Side-chain swaps in a minibinder against ribosomal RNA large subunit methyltransferase H

The chemical problem at this site is how to cover nonpolar surface that is interspersed with charge. The target, ribosomal RNA large subunit methyltransferase H from Alphaproteobacteria, presents helices and loops on which leucines and aromatic rings sit among glutamates and arginines. A binder has to fit the greasy parts while leaving each polar group either a partner or access to water.

The target sequence is: MRATSSSTSSARKSGTSTTSRRCGPPSCRSRKRTSRPADLLRIAICSIGRFGRGPERTLFDVYAKRLPWPLDLHELEDRKGGSDAERNRRENALLRERAADAQAVIALDERGRELDSRAFAAALGGFADAGRRDIAILVGGADGLDDETRAMADLTVSFGRLTWPHLIVRAMLAEQLYRAHTILTGHPYHRD

The starting design, a minibinder of 63 residues, is: DRERDQRLQNEAVRLALQAVRAKEKGDAARVREALEQLKSVDNPSGELLVRQAEFILEEAKAQ

Predicted starting complex, target first:
């Protein structure tokens, strides 16, 4: 509730004689806000399988184009064939290789923590505050992430106990990243 | 029960993708129809998909 007495409204009509202002207040340049650590985040989504031209890609792009953090999508594919187990092993190796230079790694896995959007945003902010700005997010193929890949993750996150088609997961992730950015910056997209 | 919840989630995904396809065709009426149906699904993950659907609706209105 605002309780201001209205009042001091007179536009002064004095002519100006002000060419010299000695020892004025400190320059406003010293008040320039420095960038928050989270403003420097760079996100790489490392995923198994080609995205193609489907509605899942369209939905992903809606959020990706709005996300101010640089976002790279890596569509990794194993082409050698073989048993499901051999393919899954090679897919996980591709994920680990692509994430090898990341400063923080997030794994999407059903065994992970089910975080609400504020907790997810806080985790990203925490990585940024610690100087870990290059973030890799790992999304497995049909057979998921193996133990070695999960072990490299700094955070393992779940989108809940039900299964999702793996292509839609990328769009869901893009939405959650956009939402996390809006939480960290106070944009009204996220509403409590 | 989990089997029912999985079917509802799959239905919600299908409706969200329907809205996306309608948006690609510039069919604002079908976007609105799909989004209204999506909001009525008793979806265990409903907040996530409903929020995505609202984004699609806002863009369809802009066309």

All the structures and binding outcomes here are computed, and none is measured. Each variant is built on the working design, meaning the best one so far, and is ranked against it. Every swap is in the binder.

1. Judged against the starting design, L48K confers greatly diminished predicted binding. The leucine, on binder helix 3, only grazes target M172, E175 and Q176, and with lysine there the binder cannot be placed reliably on the target. Such light contacts do not explain so large a loss. The starting design stays.

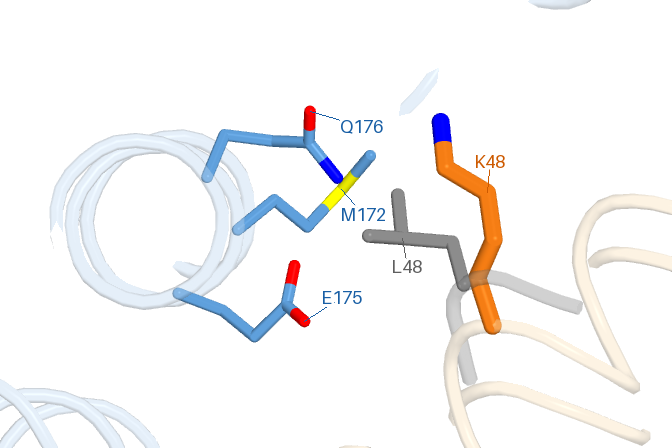
L48K laid onto the earlier pose, with the old side chain in gray, the new one in orange, and target M172, E175 and Q176 in blue. Only one of the repeated predictions is pictured each time, with dashes for its possible hydrogen bonds; some don't hold up in repeat predictions, and the text doesn't count them.

2. Under Q52M, predicted affinity moves sharply upward. The glutamine on helix 3 lies against target Y63 and E175, with a backbone hydrogen bond to Y63. Methionine gives up that bond, keeps both neighbors and also reaches target L59, A171 and M172, while binder L48 settles against target E175. A flexible, nonpolar chain probably suits this largely hydrophobic pocket better than an amide, which is costly to strip of water. This becomes the working design.

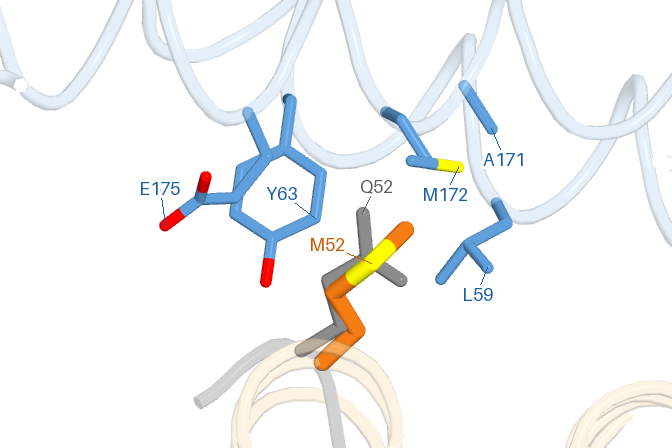
Q52M among target L59, Y63, A171, M172 and E175.

3. Variant L48K, now made alongside M52, comes out at about parity in predicted affinity. Here the leucine rests on target M172 and E175, whereas the lysine finds no lasting partner. The same swap was very costly before, so perhaps the methionine anchors helix 3 well enough to make those contacts dispensable. The working design keeps L48.

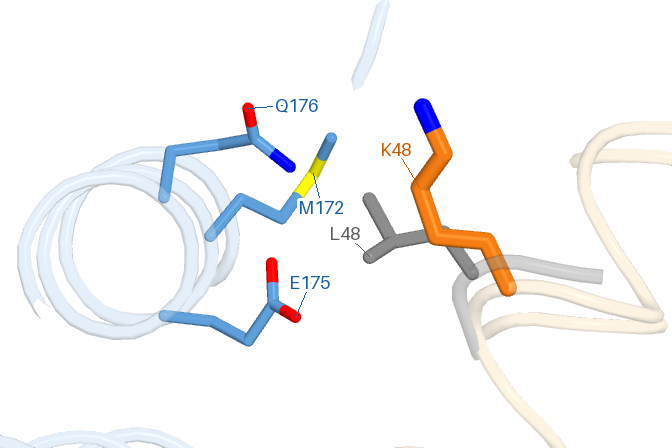
L48K beside target M172, E175 and Q176.

4. The pair V13Y and L49Y appears detrimental to modelled binding. On helix 1, Y13 keeps the valine's contacts with target P165 and I168 and adds a hydrogen bond to target E56, but leaves target W164. On helix 3, Y49 meets that tryptophan as the leucine did. Binder R51 gains a hydrogen bond to the backbone of target Y189, while binder R21 and M52 lose target P55 and A171, respectively. The larger rings may shift the fit, though neither can be blamed alone. Both are dropped.

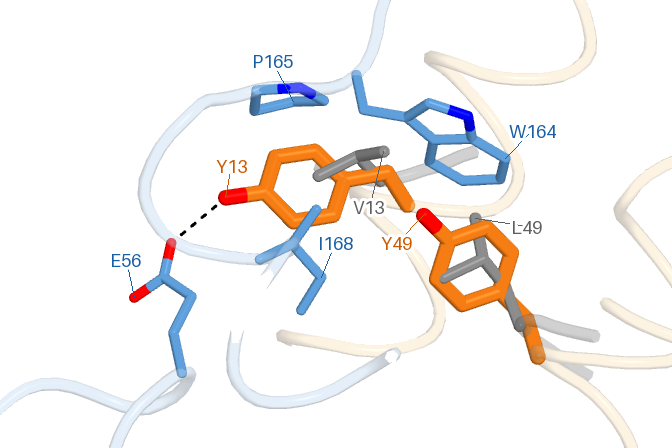
V13Y and L49Y with target E56, W164, P165 and I168.

5. Taken together, N43I and E59R give a variant expected to bind far less tightly than the working design. Binder N43 is a loop residue with no stable hold on the target, whereas E59, on helix 3, forms a salt bridge with target R66. The variant has no dependable pose to inspect. Turning that attraction into a repulsion between arginines is a plausible cause, but the loop swap may contribute. Neither is kept.

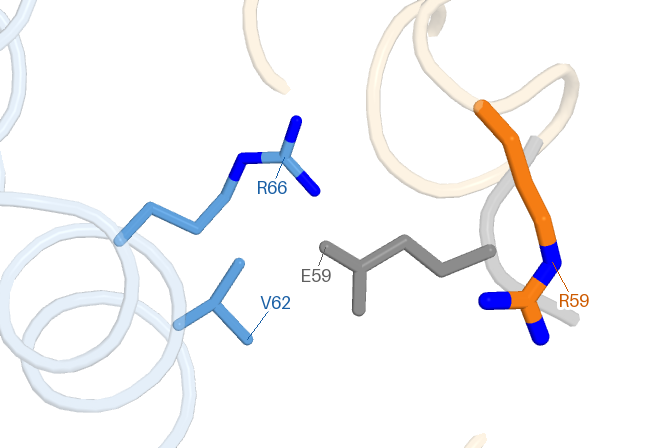
E59R laid onto the earlier pose, near target V62 and R66.

6. Against the working design, N10L with N43L confers much weaker predicted binding. On helix 1, N10 only brushes target T163, and its replacement sits against target P165. In the loop, L43 makes a glancing contact with target L162, where the asparagine had no steady partner. These modest changes do not account for the loss or show which swap is responsible. Both asparagines stay.

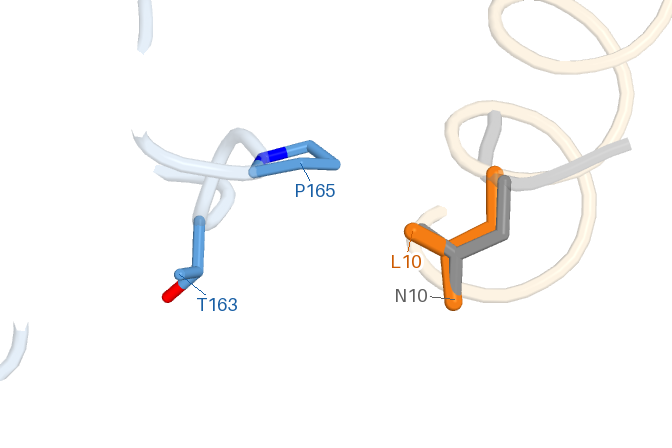
N10L with target T163 and P165.

7. Under L49Q and E59Q, both on helix 3, computed affinity falls steeply. Q49 still lies on target W164, but offers the ring a polar amide in place of a hydrocarbon. Q59 loses the salt bridge and merely skims target V62 and R66. Binder V13, S45 and L48 also come away from target P165, W164 and E175, respectively. The interface seems to loosen broadly, through either swap or both, and the pair is set aside.

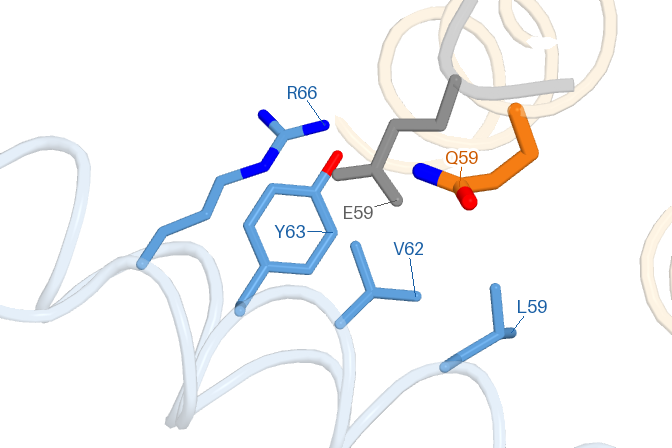
E59Q with target L59, V62, Y63 and R66, the old binder laid onto the new pose.

8. Variant E24Y brings a large loss of predicted affinity. The glutamate on helix 1 leans on target T58 and hydrogen-bonds to it, and with tyrosine no trustworthy arrangement of the complex emerges. A bulky ring may be unable to reproduce that polar contact, although without a pose this remains a guess. E24 is retained.

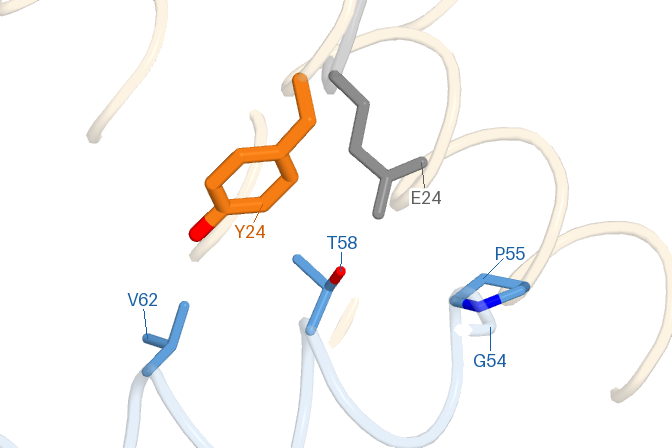
E24Y laid onto the earlier pose, with target G54, P55, T58 and V62.

9. V13A appears strongly detrimental to predicted binding. The valine nestles among target W164, P165 and I168, while alanine reaches only the proline. Binder L17 picks up target I168, evidently without making up the difference. Removing two methyl groups probably leaves this hydrophobic patch underfilled. Since the earlier tyrosine also lost touch with the tryptophan, valine looks well sized for the space, and it stays.

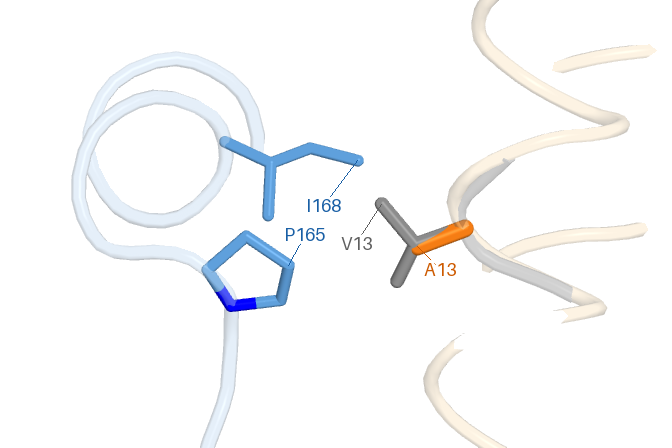
V13A with target P165 and I168, the old binder laid onto the new pose.

10. Taken alone, N43V is predicted to bind about as tightly as the working design. Neither asparagine nor valine at this loop position engages the target consistently, which fits the outcome. It also hints that E59R and N10L did the damage in their respective pairs, though valine is an imperfect stand-in for isoleucine or leucine. The swap is not carried forward.

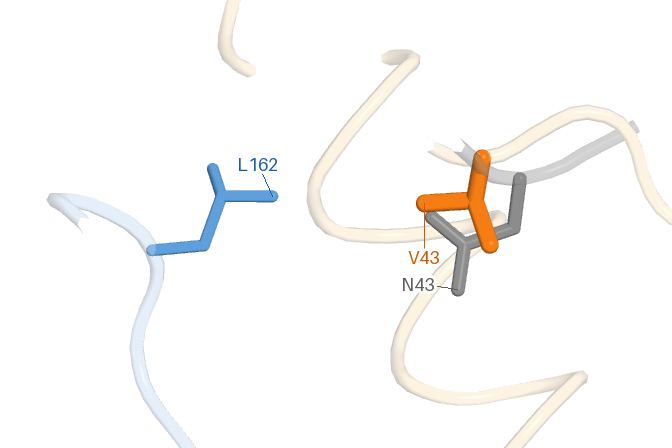
N43V with target L162.

11. Compared with the working design, Q9M confers diminished binding in the model. The glutamine on helix 1 runs along target L162 and W164 and hydrogen-bonds to the backbone of target T163. Methionine touches all three residues but lacks that bond. The exchange that helped at binder position 52 thus hurts here, presumably because the target's loop backbone needs a polar partner. Q9 stays.

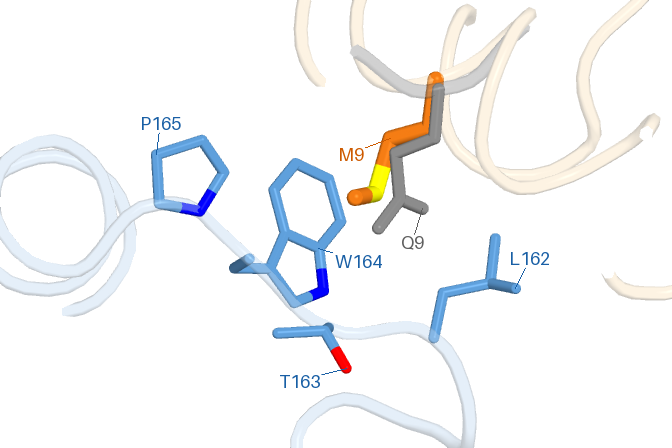
Q9M against target L162, T163, W164 and P165.

12. Under M52N, the binder's expected affinity moves downward. Asparagine still contacts target L59, Y63 and E175, and bonds to Y63 through both side chain and backbone, but it falls short of target A171 and M172. Elsewhere, binder R51 gains contact with target Y189, and binder E59 a salt bridge to target K65. These additions apparently cannot replace nonpolar filling of the pocket, and M52 is kept.

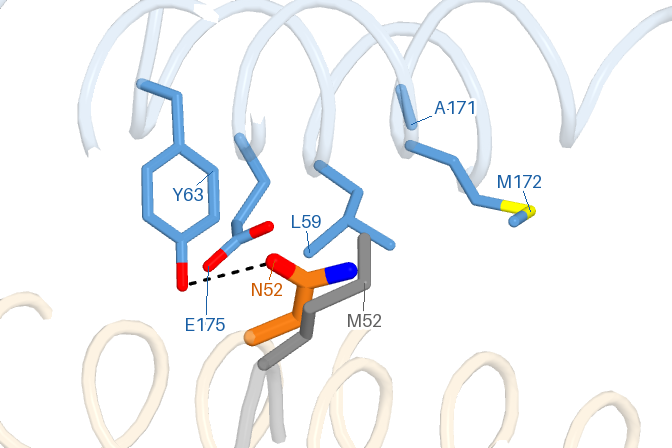
M52N among target L59, Y63, A171, M172 and E175.

13. The variant combining R51H and M52A shows a large loss of predicted affinity. On helix 3, histidine removes a positive charge from the vicinity of target R179, but makes only faint contact with that residue and with target Y63 and Y189. Of the methionine's partners, alanine retains only Y63, with a backbone hydrogen bond. The emptied pocket is the likelier culprit, given the other swaps at position 52, but the histidine's share cannot be separated. Neither is adopted.

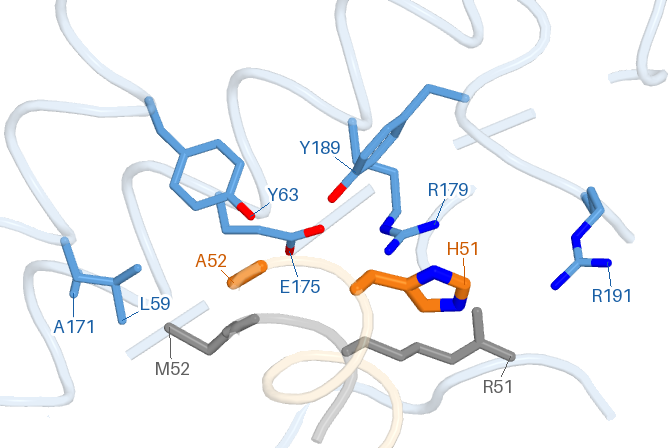
R51H and M52A with target L59, Y63, A171, E175, R179, Y189 and R191.

14. E24A appears detrimental to computed binding. Alanine loses both the hydrogen bond and the packing against target T58, and finds nothing in their place. This suggests that the glutamate contributes in its own right, and that the heavier penalty for tyrosine came from adding bulk as well. The working design is unchanged.

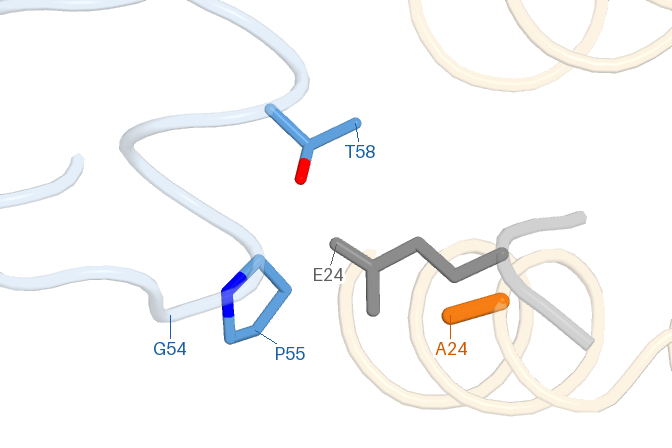
E24A with target G54, P55 and T58.

15. On its own, R21F is expected to bind less tightly than the working design. The arginine on helix 1 lies across target P55, which phenylalanine scarcely reaches. Aromatic rings often stack well on proline, but the geometry here may not allow it. R21 remains.

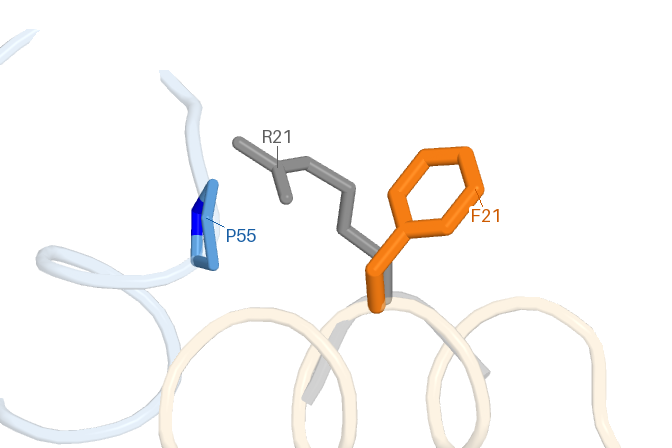
R21F beside target P55.

16. Judged against the working design, R21L confers reduced predicted binding. Leucine sits on target P55 just as arginine does, so lost contact cannot be the explanation. With both nonpolar replacements faring worse, the arginine's charge or its ease in water may matter, though no specific charged partner is evident. Arginine is again kept.

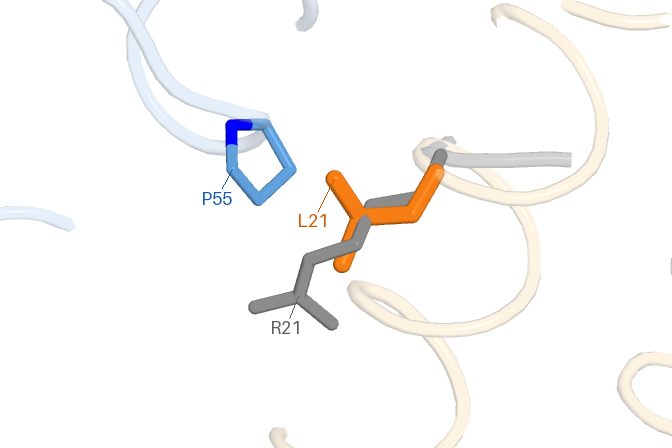
R21L beside target P55.

17. Under N43A and S45N, both in the binder's loop, predicted affinity moves upward. Position 43 has no persistent target contact before or after. N45 keeps the serine's contact with target W164 and adds a hydrogen bond to the backbone of target F159. Binder R51 also comes to rest on target Y189 and bonds to its backbone. The longer amide may help by reaching further, or the alanine by altering the loop's shape, so the credit belongs to the pair. Both enter the working design.

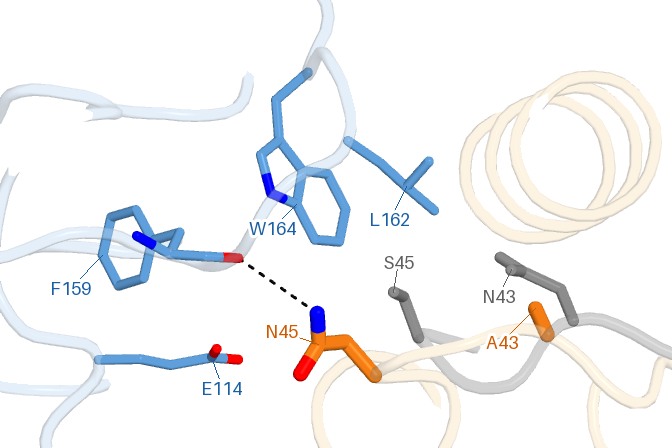
S45N and N43A with target E114, F159, L162 and W164.

18. Variant K23Y gives a large gain in predicted affinity. The lysine on helix 1 has no regular partner on the target, whereas tyrosine covers target T58 and V62. Binder L17 also gains target I168. Meanwhile binder N45 loses its bond to target F159, binder M52 loses target M172, and binder R51 is no longer close to target R179. The ring probably helps by burying more of the target helix from a previously idle position. The swap is carried forward.

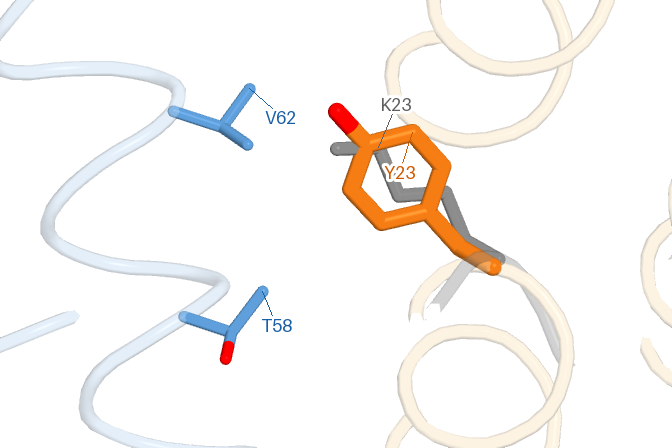
K23Y with target T58 and V62.

The best design overall carries K23Y, N43A, S45N and Q52M. It is predicted to bind far better than the start, and its interface is modelled with confidence.

Its sequence is: DRERDQRLQNEAVRLALQAVRAYEKGDAARVREALEQLKSVDAPNGELLVRMAEFILEEAKAQ

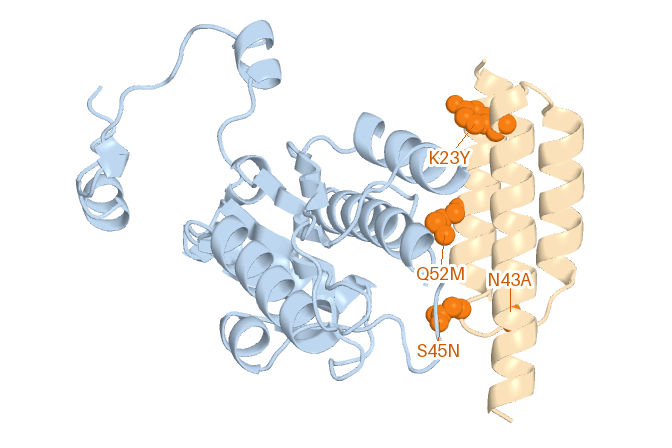
The final complex, with the target in pale blue, the binder in pale orange and the side chains that differ from the start as orange spheres.

For this target, the predictions favor well-fitted side chains over its nonpolar surface. The strongest cases are a flexible methionine at binder position 52 against target L59 and Y63, a tyrosine at 23 over target T58 and V62, and a compact valine at 13 against target W164 and I168. Binder L17, V20, F55 and I56 extend this packing, although no swap tests them.

Around that core, the predictions favor polar residues: binder Q9 for the backbone of target T163, binder E24 for target T58, and binder R21 beside target P55. Support for binder L49 on target W164, an acidic binder residue 59 facing target R66, and A43 with N45 in the binder's loop comes only from paired swaps, so it is less specific.

The predictions disfavor shrinking binder position 13, making 52 polar or very small, and replacing 9, 21 or 24 with greasy or aromatic side chains. Charge at binder position 48 deserves caution, since its modelled cost depends on what occupies position 52.